This site poses a problem of mixed chemistry. The target is the DUF2087 domain-containing protein from a Dehalococcoidia bacterium, and its surface here sets greasy residues (V16, L19, A23, L26) beside acidic ones (D27, D31, D32, D51, E55), with basic R22 and R24 close by. A binder has to satisfy both kinds of neighbour at once. The binder is a nanobody, numbered sequentially along the chain shown. Its CDR1 and CDR2 lie over the greasy helices, and its CDR3 reaches towards the acids. Every structure and every binding effect below is computed, not measured, and may be mistaken.

Target sequence: MTTQPNRPEEHIEDPVAALHQRARQLDRLLDDRGRVVRWPKRHKHRQLILDYLIEHIEPRQVMTEREVGALLDSLHTFRDVPLLRRCLVDEGMLERKRDGSAYWRPHRA

Starting binder sequence: QVQLQESGGGLVQAGGSLRLSCAASGSKLYIYRVGWYRQAPGKQREFVAISMPGGQFDAGSVKGRFTISRDNAKNTVYLQMNSLEPEDTAVYYCNVKYGFRIYWGQGTQVTVSA

Co-folded model of the target and the binder:
Amino acid sequence: MTTQPNRPEEHIEDPVAALHQRARQLDRLLDDRGRVVRWPKRHKHRQLILDYLIEHIEPRQVMTEREVGALLDSLHTFRDVPLLRRCLVDEGMLERKRDGSAYWRPHRA
Amino acid sequence: QVQLQESGGGLVQAGGSLRLSCAASGSKLYIYRVGWYRQAPGKQREFVAISMPGGQFDAGSVKGRFTISRDNAKNTVYLQMNSLEPEDTAVYYCNVKYGFRIYWGQGTQVTVSA
Repeated sequence: MTTQPNRPEEHIEDPVAALHQRARQLDRLLDDRGRVVRWPKRHKHRQLILDYLIEHIEPRQVMTEREVGALLDSLHTFRDVPLLRRCLVDEGMLERKRDGSAYWRPHRA
Repeated sequence: QVQLQESGGGLVQAGGSLRLSCAASGSKLYIYRVGWYRQAPGKQREFVAISMPGGQFDAGSVKGRFTISRDNAKNTVYLQMNSLEPEDTAVYYCNVKYGFRIYWGQGTQVTVSA
């Protein structure tokens, strides 16, 4: 248990270090074309990837399974579209019809 | 090459609102990481807000008054500035990182009169 008071005379407003660290971590998972280059072991790093991928789908956009697959294929290099699609659905970031004919982002106001 | 153009600055009375835009050109790039910075006369450039997948953060000096949003169809990101104060007077810059490169806009002046 640590407190801030033992850092004397620190009056400079810092950016939120955690968000900046998350940004740097995501940068390490991307190549120079914005493609995800690996599927990391830690859940929090996997979540960064999923957060990144879902941003390529507009909130009101409806896509077929083929369209989602093509998008995901263009955004990563390790050729595992079914993994990424499944993770997005399992995390509740994408929803779909039972027959796979339509995928969309759930929008909760 | 990515080129950024800020716009939307101007003169506004205290308590008012402005919406700054940062439009990217050069190719169809998805802007996944955006920062806004500002520089007042005689001061160093300071962080204002950053947005990336999973969230955004504002500097304490703007404390929830500024919101980053985007329109991917236009390849444009926005900074909605509400409850403006004279201390917000500055040149505002957008900054994006794509791949290994950092790109800066040329800035837009925001002036908040008492």

### Position 97

Is K to F at position 97 harmful or helpful? In the starting design, the binder's K97, in CDR3, packs against the target's D27 and forms a salt bridge with it.

Harmful, by prediction, so the starting design remains the running best. The model gives F97 no dependable placement. The likely reason is charge: phenylalanine cannot replace lysine's salt bridge to an aspartate.

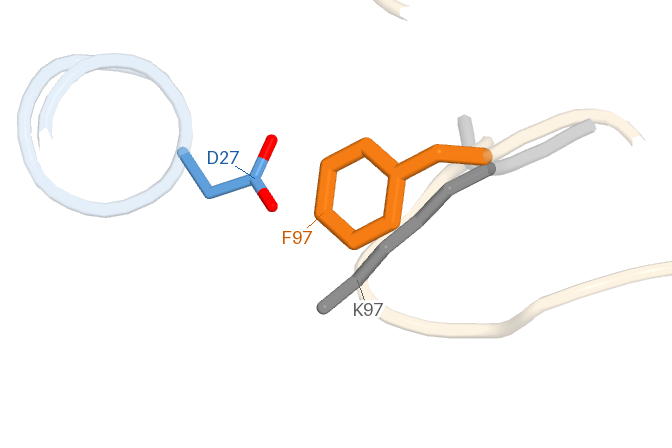
K to F at position 97, laid onto the earlier design's pose, with the old side chain gray, the new one orange and target residue D27 blue. The close-ups each come from a single predicted structure, whose polar contacts are dashed; the text follows the consensus of the predictions, so the two can differ.

### Position 99

What consequence does G to R at position 99 have for binding? G99, in CDR3, makes only slight contact with the target's D31 and D32.

Binding is predicted to become weaker, and the running best stands. No reliable contacts emerge for R99. Acidic neighbours might seem to invite arginine, but R33 and K97 already bring positive charge to this region, and a third may be unwelcome.

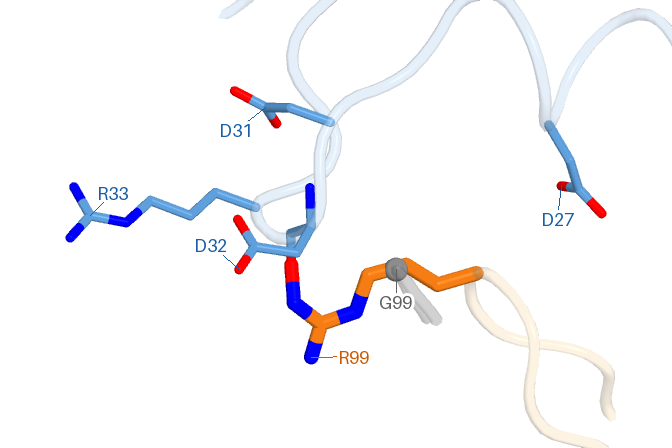
G to R at position 99, with target residues D27, D31, D32 and R33.

### Positions 50, 53 and 98

Does a variant with I to L at position 50, P to H at position 53 and Y to H at position 98 weaken or strengthen the association? I50 packs on the target's L19 and H20, and P53 on L26, D51, Y52 and E55, both from CDR2. Y98, in CDR3, has no steady contact.

It weakens it, the model expects, and nothing is carried forward. None of the new side chains is placed with confidence, and the three substitutions cannot be told apart here.

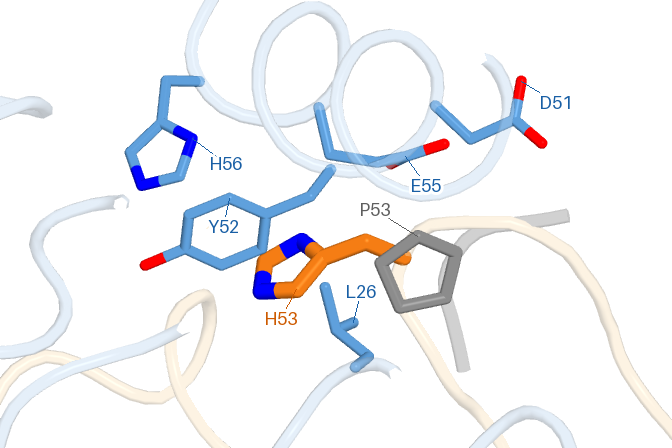
P to H at position 53, laid onto the earlier design's pose, with target residues L26, D51, Y52, E55 and H56.

### Position 53

How is binding affected by P to E at position 53? The proline sits against L26, D51, Y52 and E55 of the target.

Negatively, according to the prediction, so the running best is unchanged. E53 gets no firm position. Like charges offer a plausible reason: the glutamate would arrive beside D51 and E55.

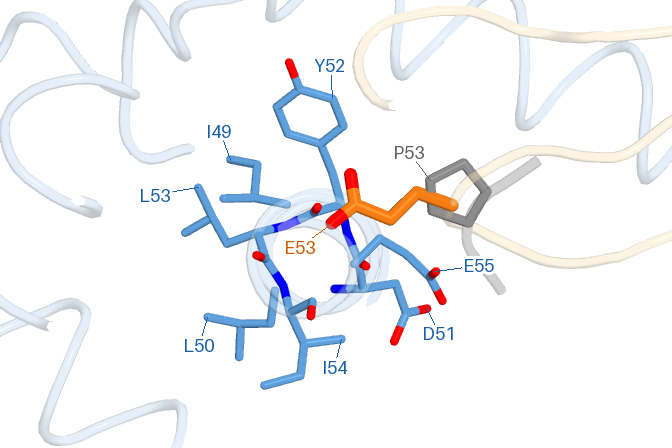
P to E at position 53, laid onto the earlier design's pose, with target residues I49, L50, D51, Y52, L53, I54 and E55.

### Positions 53, 56 and 57

Briefly: P to I at position 53, Q to L at position 56, F to I at position 57, and binding? All three are in CDR2. P53 has the contacts just described, Q56 grazes the target's L19, and F57 packs on P15, V16 and L19.

The combination is predicted to impair it, and the running best stays. No new contacts can be trusted. Added greasiness alone is evidently no guarantee, though the contacts don't show which substitution costs most.

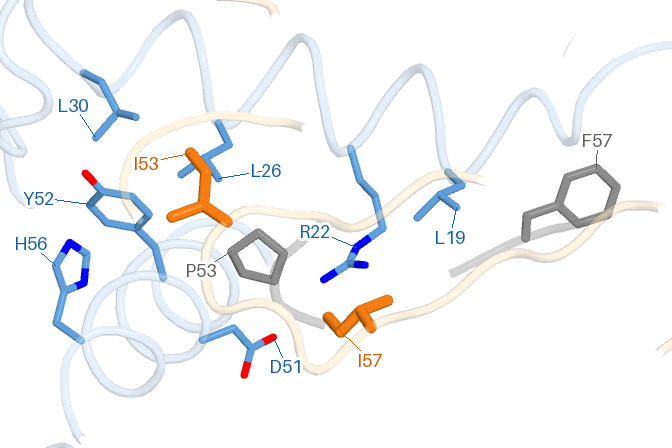
P to I at position 53 and F to I at position 57, laid onto the earlier design's pose, with target residues L19, R22, L26, L30, D51, Y52 and H56.

### Positions 33 and 99

Please excuse the basic question, but what do R to L at position 33 and G to R at position 99 do to affinity for the target? R33, in CDR1, packs on A23 and has a salt bridge with D27; G99 only brushes D31 and D32.

Together they raise it, by prediction, and this variant becomes the running best. L33 keeps the packing on A23, while R99's side chain hydrogen-bonds to the backbone of L30 and packs on D32. Since R99 fared worse beside R33, the pairing seems to matter, perhaps because it leaves fewer positive charges together. R33L has not been tried alone.

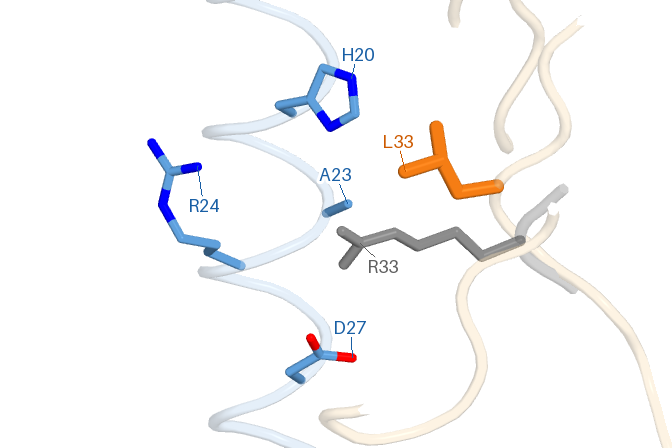
R to L at position 33, with target residues H20, A23, R24 and D27.

### Positions 32 and 99

Is the pair Y to A at position 32 and R to E at position 99 harmful or helpful? Y32, in CDR1, packs on the target's L26, D27, L30 and Y52 and hydrogen-bonds to D27. R99 holds L30's backbone and packs on D32.

Harmful, and severely so, in the model's ranking; the running best holds. Neither new residue is confidently placed. The pair removes an aromatic ring and puts negative charge near aspartates, but the two effects cannot be separated.

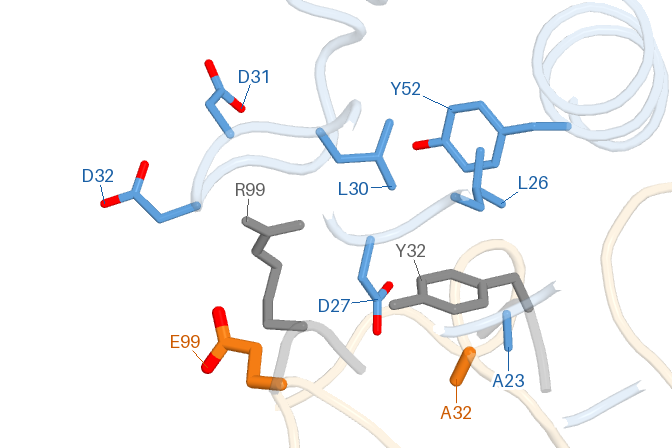
Y to A at position 32 and R to E at position 99, with target residues A23, L26, D27, L30, D31, D32 and Y52.

### Positions 54, 57 and 99

What consequence do G to S at position 54, F to D at position 57 and R to Q at position 99 have for binding? G54, in CDR2, lightly touches R22 and D51; F57 packs on P15 and V16; R99 reaches L30 and D32.

Binding is predicted to become much weaker, so none of the three is kept. The model offers no dependable contacts. Aspartate is a poor match for the greasy spot under F57, and glutamine lacks arginine's charge, but the blame cannot be divided.

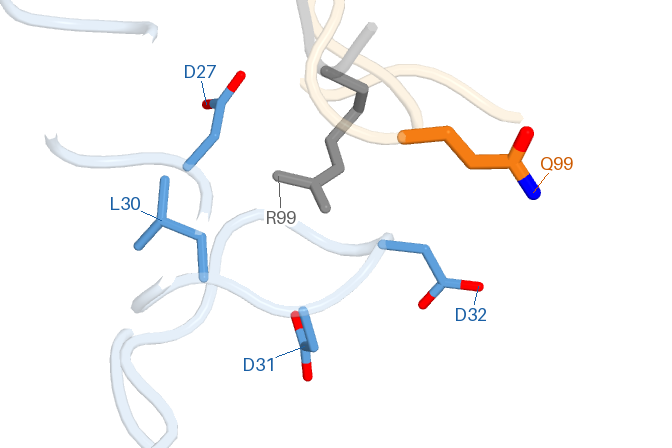
R to Q at position 99, with target residues D27, L30, D31 and D32.

### Position 32

Does Y to F at position 32 weaken or strengthen the association? The tyrosine packs on L26, D27, L30 and Y52 and hydrogen-bonds to D27.

It does neither, by prediction, and the running best keeps its tyrosine. F32 packs on A23, L26, D27 and L30, giving up the hydrogen bond and Y52. The preserved aromatic ring probably supplies most of what is needed.

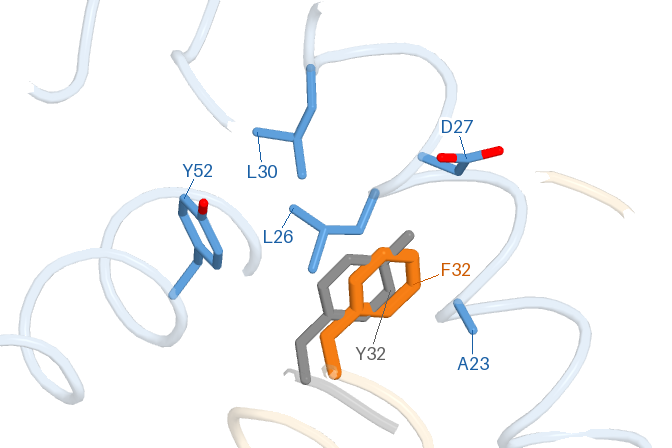
Y to F at position 32, with target residues A23, L26, D27, L30 and Y52.

### Position 54

How is binding affected by G to W at position 54? The glycine makes only light contact with R22 and D51.

Very negatively, the prediction says, and the glycine stays. W54 has no believable position. Size is the likely trouble: the largest side chain replaces the smallest, close to the target.

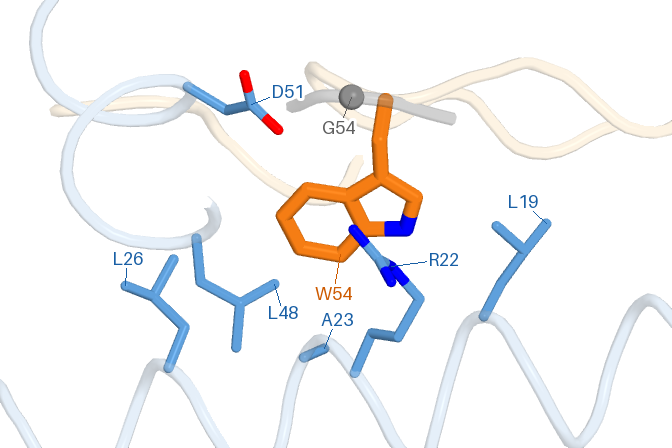
G to W at position 54, with target residues L19, R22, A23, L26, L48 and D51.

### Position 50

Briefly: I to L at position 50, and binding? The isoleucine packs on V16, L19 and H20.

No real effect is expected, and the isoleucine stays. L50 still packs on L19 and H20, though not on V16. The two side chains are similarly sized and equally nonpolar, which probably explains the tie.

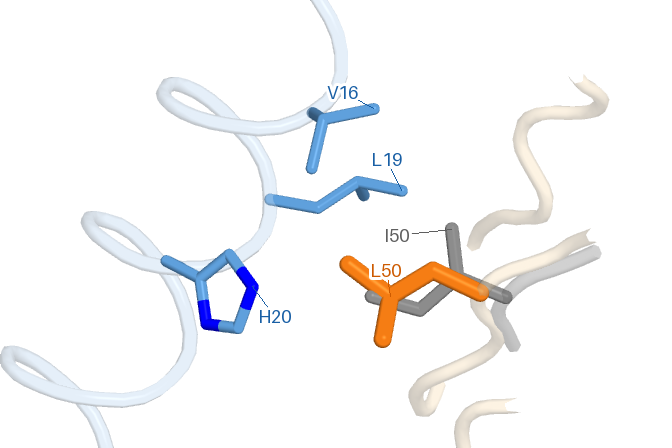
I to L at position 50, with target residues V16, L19 and H20.

### Positions 33, 99 and 100

Please excuse another basic question, but what do L to H at position 33, R to T at position 99 and F to K at position 100 do to affinity? L33 packs on A23, R99 contacts L30 and D32, and F100, in CDR3, packs on D27.

They reduce it, by prediction, leaving the running best in place. No new contact is reliable. The set trades away a nonpolar side chain, a charge and an aromatic ring, with no way to rank the losses.

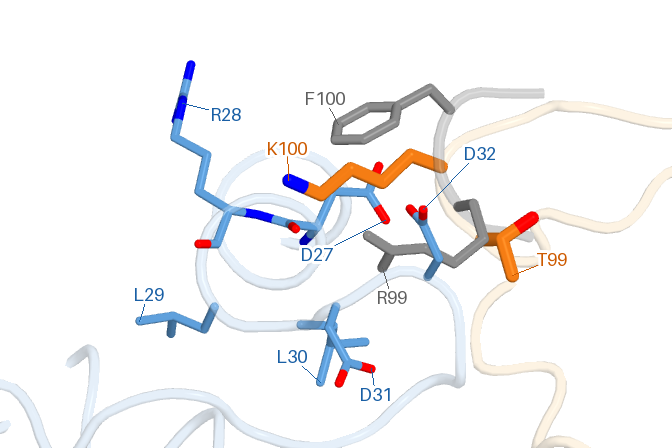
R to T at position 99 and F to K at position 100, laid onto the earlier design's pose, with target residues D27, R28, L29, L30, D31 and D32.

### Position 57

Is F to Y at position 57 harmful or helpful? The phenylalanine packs on P15 and V16.

Neither, as far as the model can tell, and the phenylalanine stays. Y57 packs on the same two residues. The ring is kept, and the added hydroxyl seems to be tolerated.

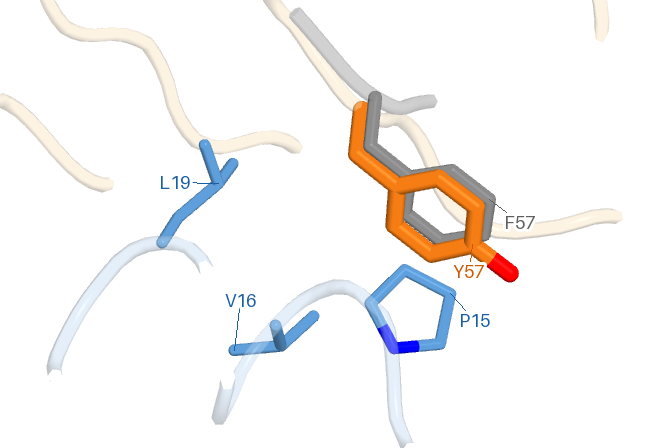
F to Y at position 57, with target residues P15, V16 and L19.

### Positions 32 and 33

What consequence does the pair Y to F at position 32 and L to T at position 33 have for binding? Y32 packs on L26, D27, L30 and Y52 and hydrogen-bonds to D27; L33 packs on A23.

Binding is predicted to become much weaker, and the running best is retained. Neither residue is placed with confidence. Because Y32F alone made little difference, suspicion falls on threonine, smaller and more polar than leucine, or on the pairing.

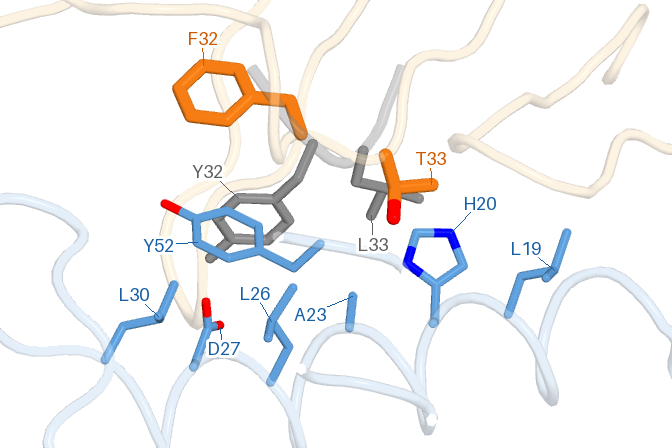
Y to F at position 32 and L to T at position 33, laid onto the earlier design's pose, with target residues L19, H20, A23, L26, D27, L30 and Y52.

### Position 50, revisited

Does I to R at position 50 weaken or strengthen the association? The isoleucine packs on V16, L19 and H20.

It weakens it greatly, by prediction, so isoleucine remains. R50 finds no dependable place. A charged side chain is probably ill suited to the nonpolar surface of V16 and L19.

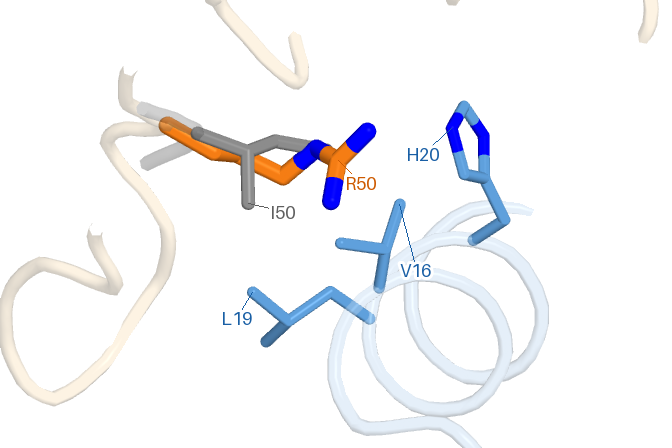
I to R at position 50, laid onto the earlier design's pose, with target residues V16, L19 and H20.

### Position 97, revisited

How is binding affected by K to F at position 97 now that the running best carries L33 and R99? K97 still has its salt bridge with D27.

Positively, the model predicts, and F97 is carried forward. It packs on A23 and R24, while R99 now packs on D27 rather than D32. The same substitution ranked worse in the starting design, so its value depends on context; perhaps R99 now provides the positive charge near D27.

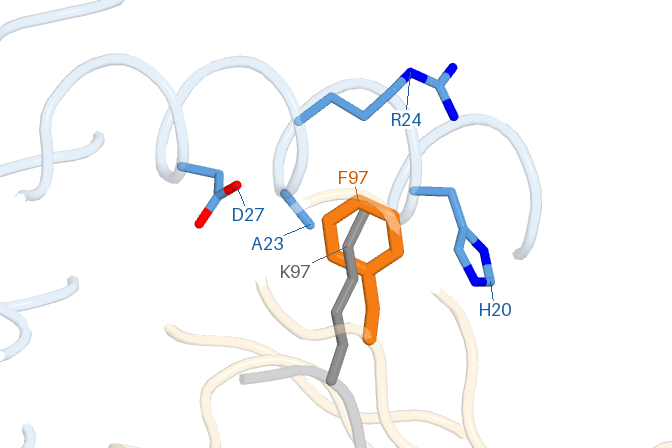
K to F at position 97, with target residues H20, A23, R24 and D27.

### Position 30

Briefly: Y to L at position 30, and binding? The tyrosine, in CDR1, packs only on H56.

The substitution is predicted to improve it, and L30 joins the running best. The leucine packs on Y52, E55 and H56. Nearby, L29 gains packing on G34 and N72 a hydrogen bond to E55. A smaller, nonpolar side chain may simply suit this spot better.

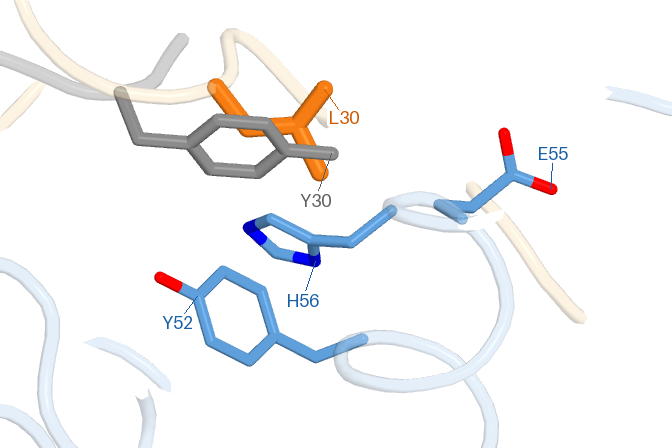
Y to L at position 30, with target residues Y52, E55 and H56.

### Positions 53, 55 and 100

Please excuse one more basic question, but what do P to L at position 53, G to A at position 55 and F to L at position 100 do to affinity? P53 packs on D51 and E55, and G55, also in CDR2, barely meets L19 and R22. F100 packs on D27 and R28, and its backbone hydrogen-bonds to D27.

Together they raise it, by prediction, and all three are kept. L53 packs on D51, Y52 and E55, and L100 on R24 and D27; A55 has no steady contact. R70, in the framework, gains a salt bridge with E55. More nonpolar contact at position 53 may help, but no substitution here is isolated.

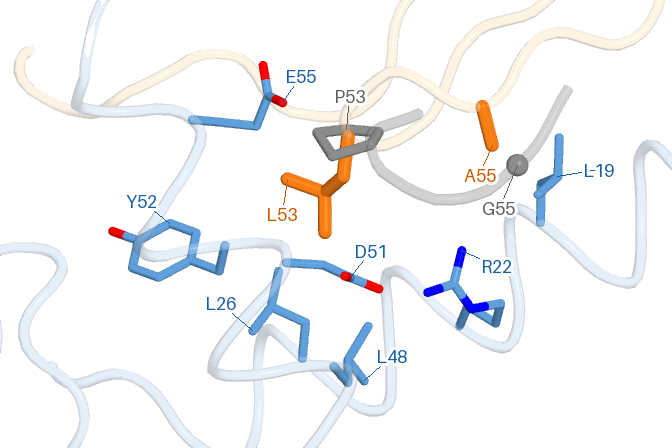
P to L at position 53 and G to A at position 55, with target residues L19, R22, L26, L48, D51, Y52 and E55.

This last variant is the best overall, and it is predicted to bind far better than the starting design.

Final binder sequence: QVQLQESGGGLVQAGGSLRLSCAASGSKLLIYLVGWYRQAPGKQREFVAISMLGAQFDAGSVKGRFTISRDNAKNTVYLQMNSLEPEDTAVYYCNVFYRLRIYWGQGTQVTVSA

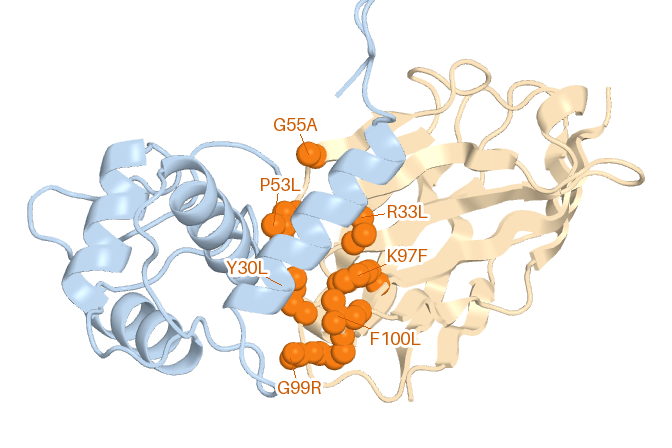
The whole final complex, target pale blue and binder pale orange, with the side chains that differ from the start as orange spheres.

### What this target wants from a binder

The predictions favor a nonpolar core with charge at its edge. At position 50, isoleucine or leucine suits V16 and L19, and arginine does not. Position 57 accepts phenylalanine or tyrosine against P15 and V16, and position 32 accepts either ring near L26. At position 33, leucine sits well on A23; threonine and histidine appear only in losing combinations. Leucine is favored at position 30, beside Y52 and H56.

Position 53 does poorly with glutamate near D51 and E55. Leucine there belongs to a winning set, so its own share is unknown, as is that of leucine at position 100. Position 54 should stay small, since tryptophan is strongly disfavored.

Towards the acids, arginine at position 99 works alongside L33, and ends in a salt bridge with D27. Phenylalanine at position 97 pays off only after those two changes. The predictions therefore favor avoiding negative charge near the target's acids, avoiding charge or excess bulk over its greasy helices, and testing a failed substitution again once its neighbours have changed.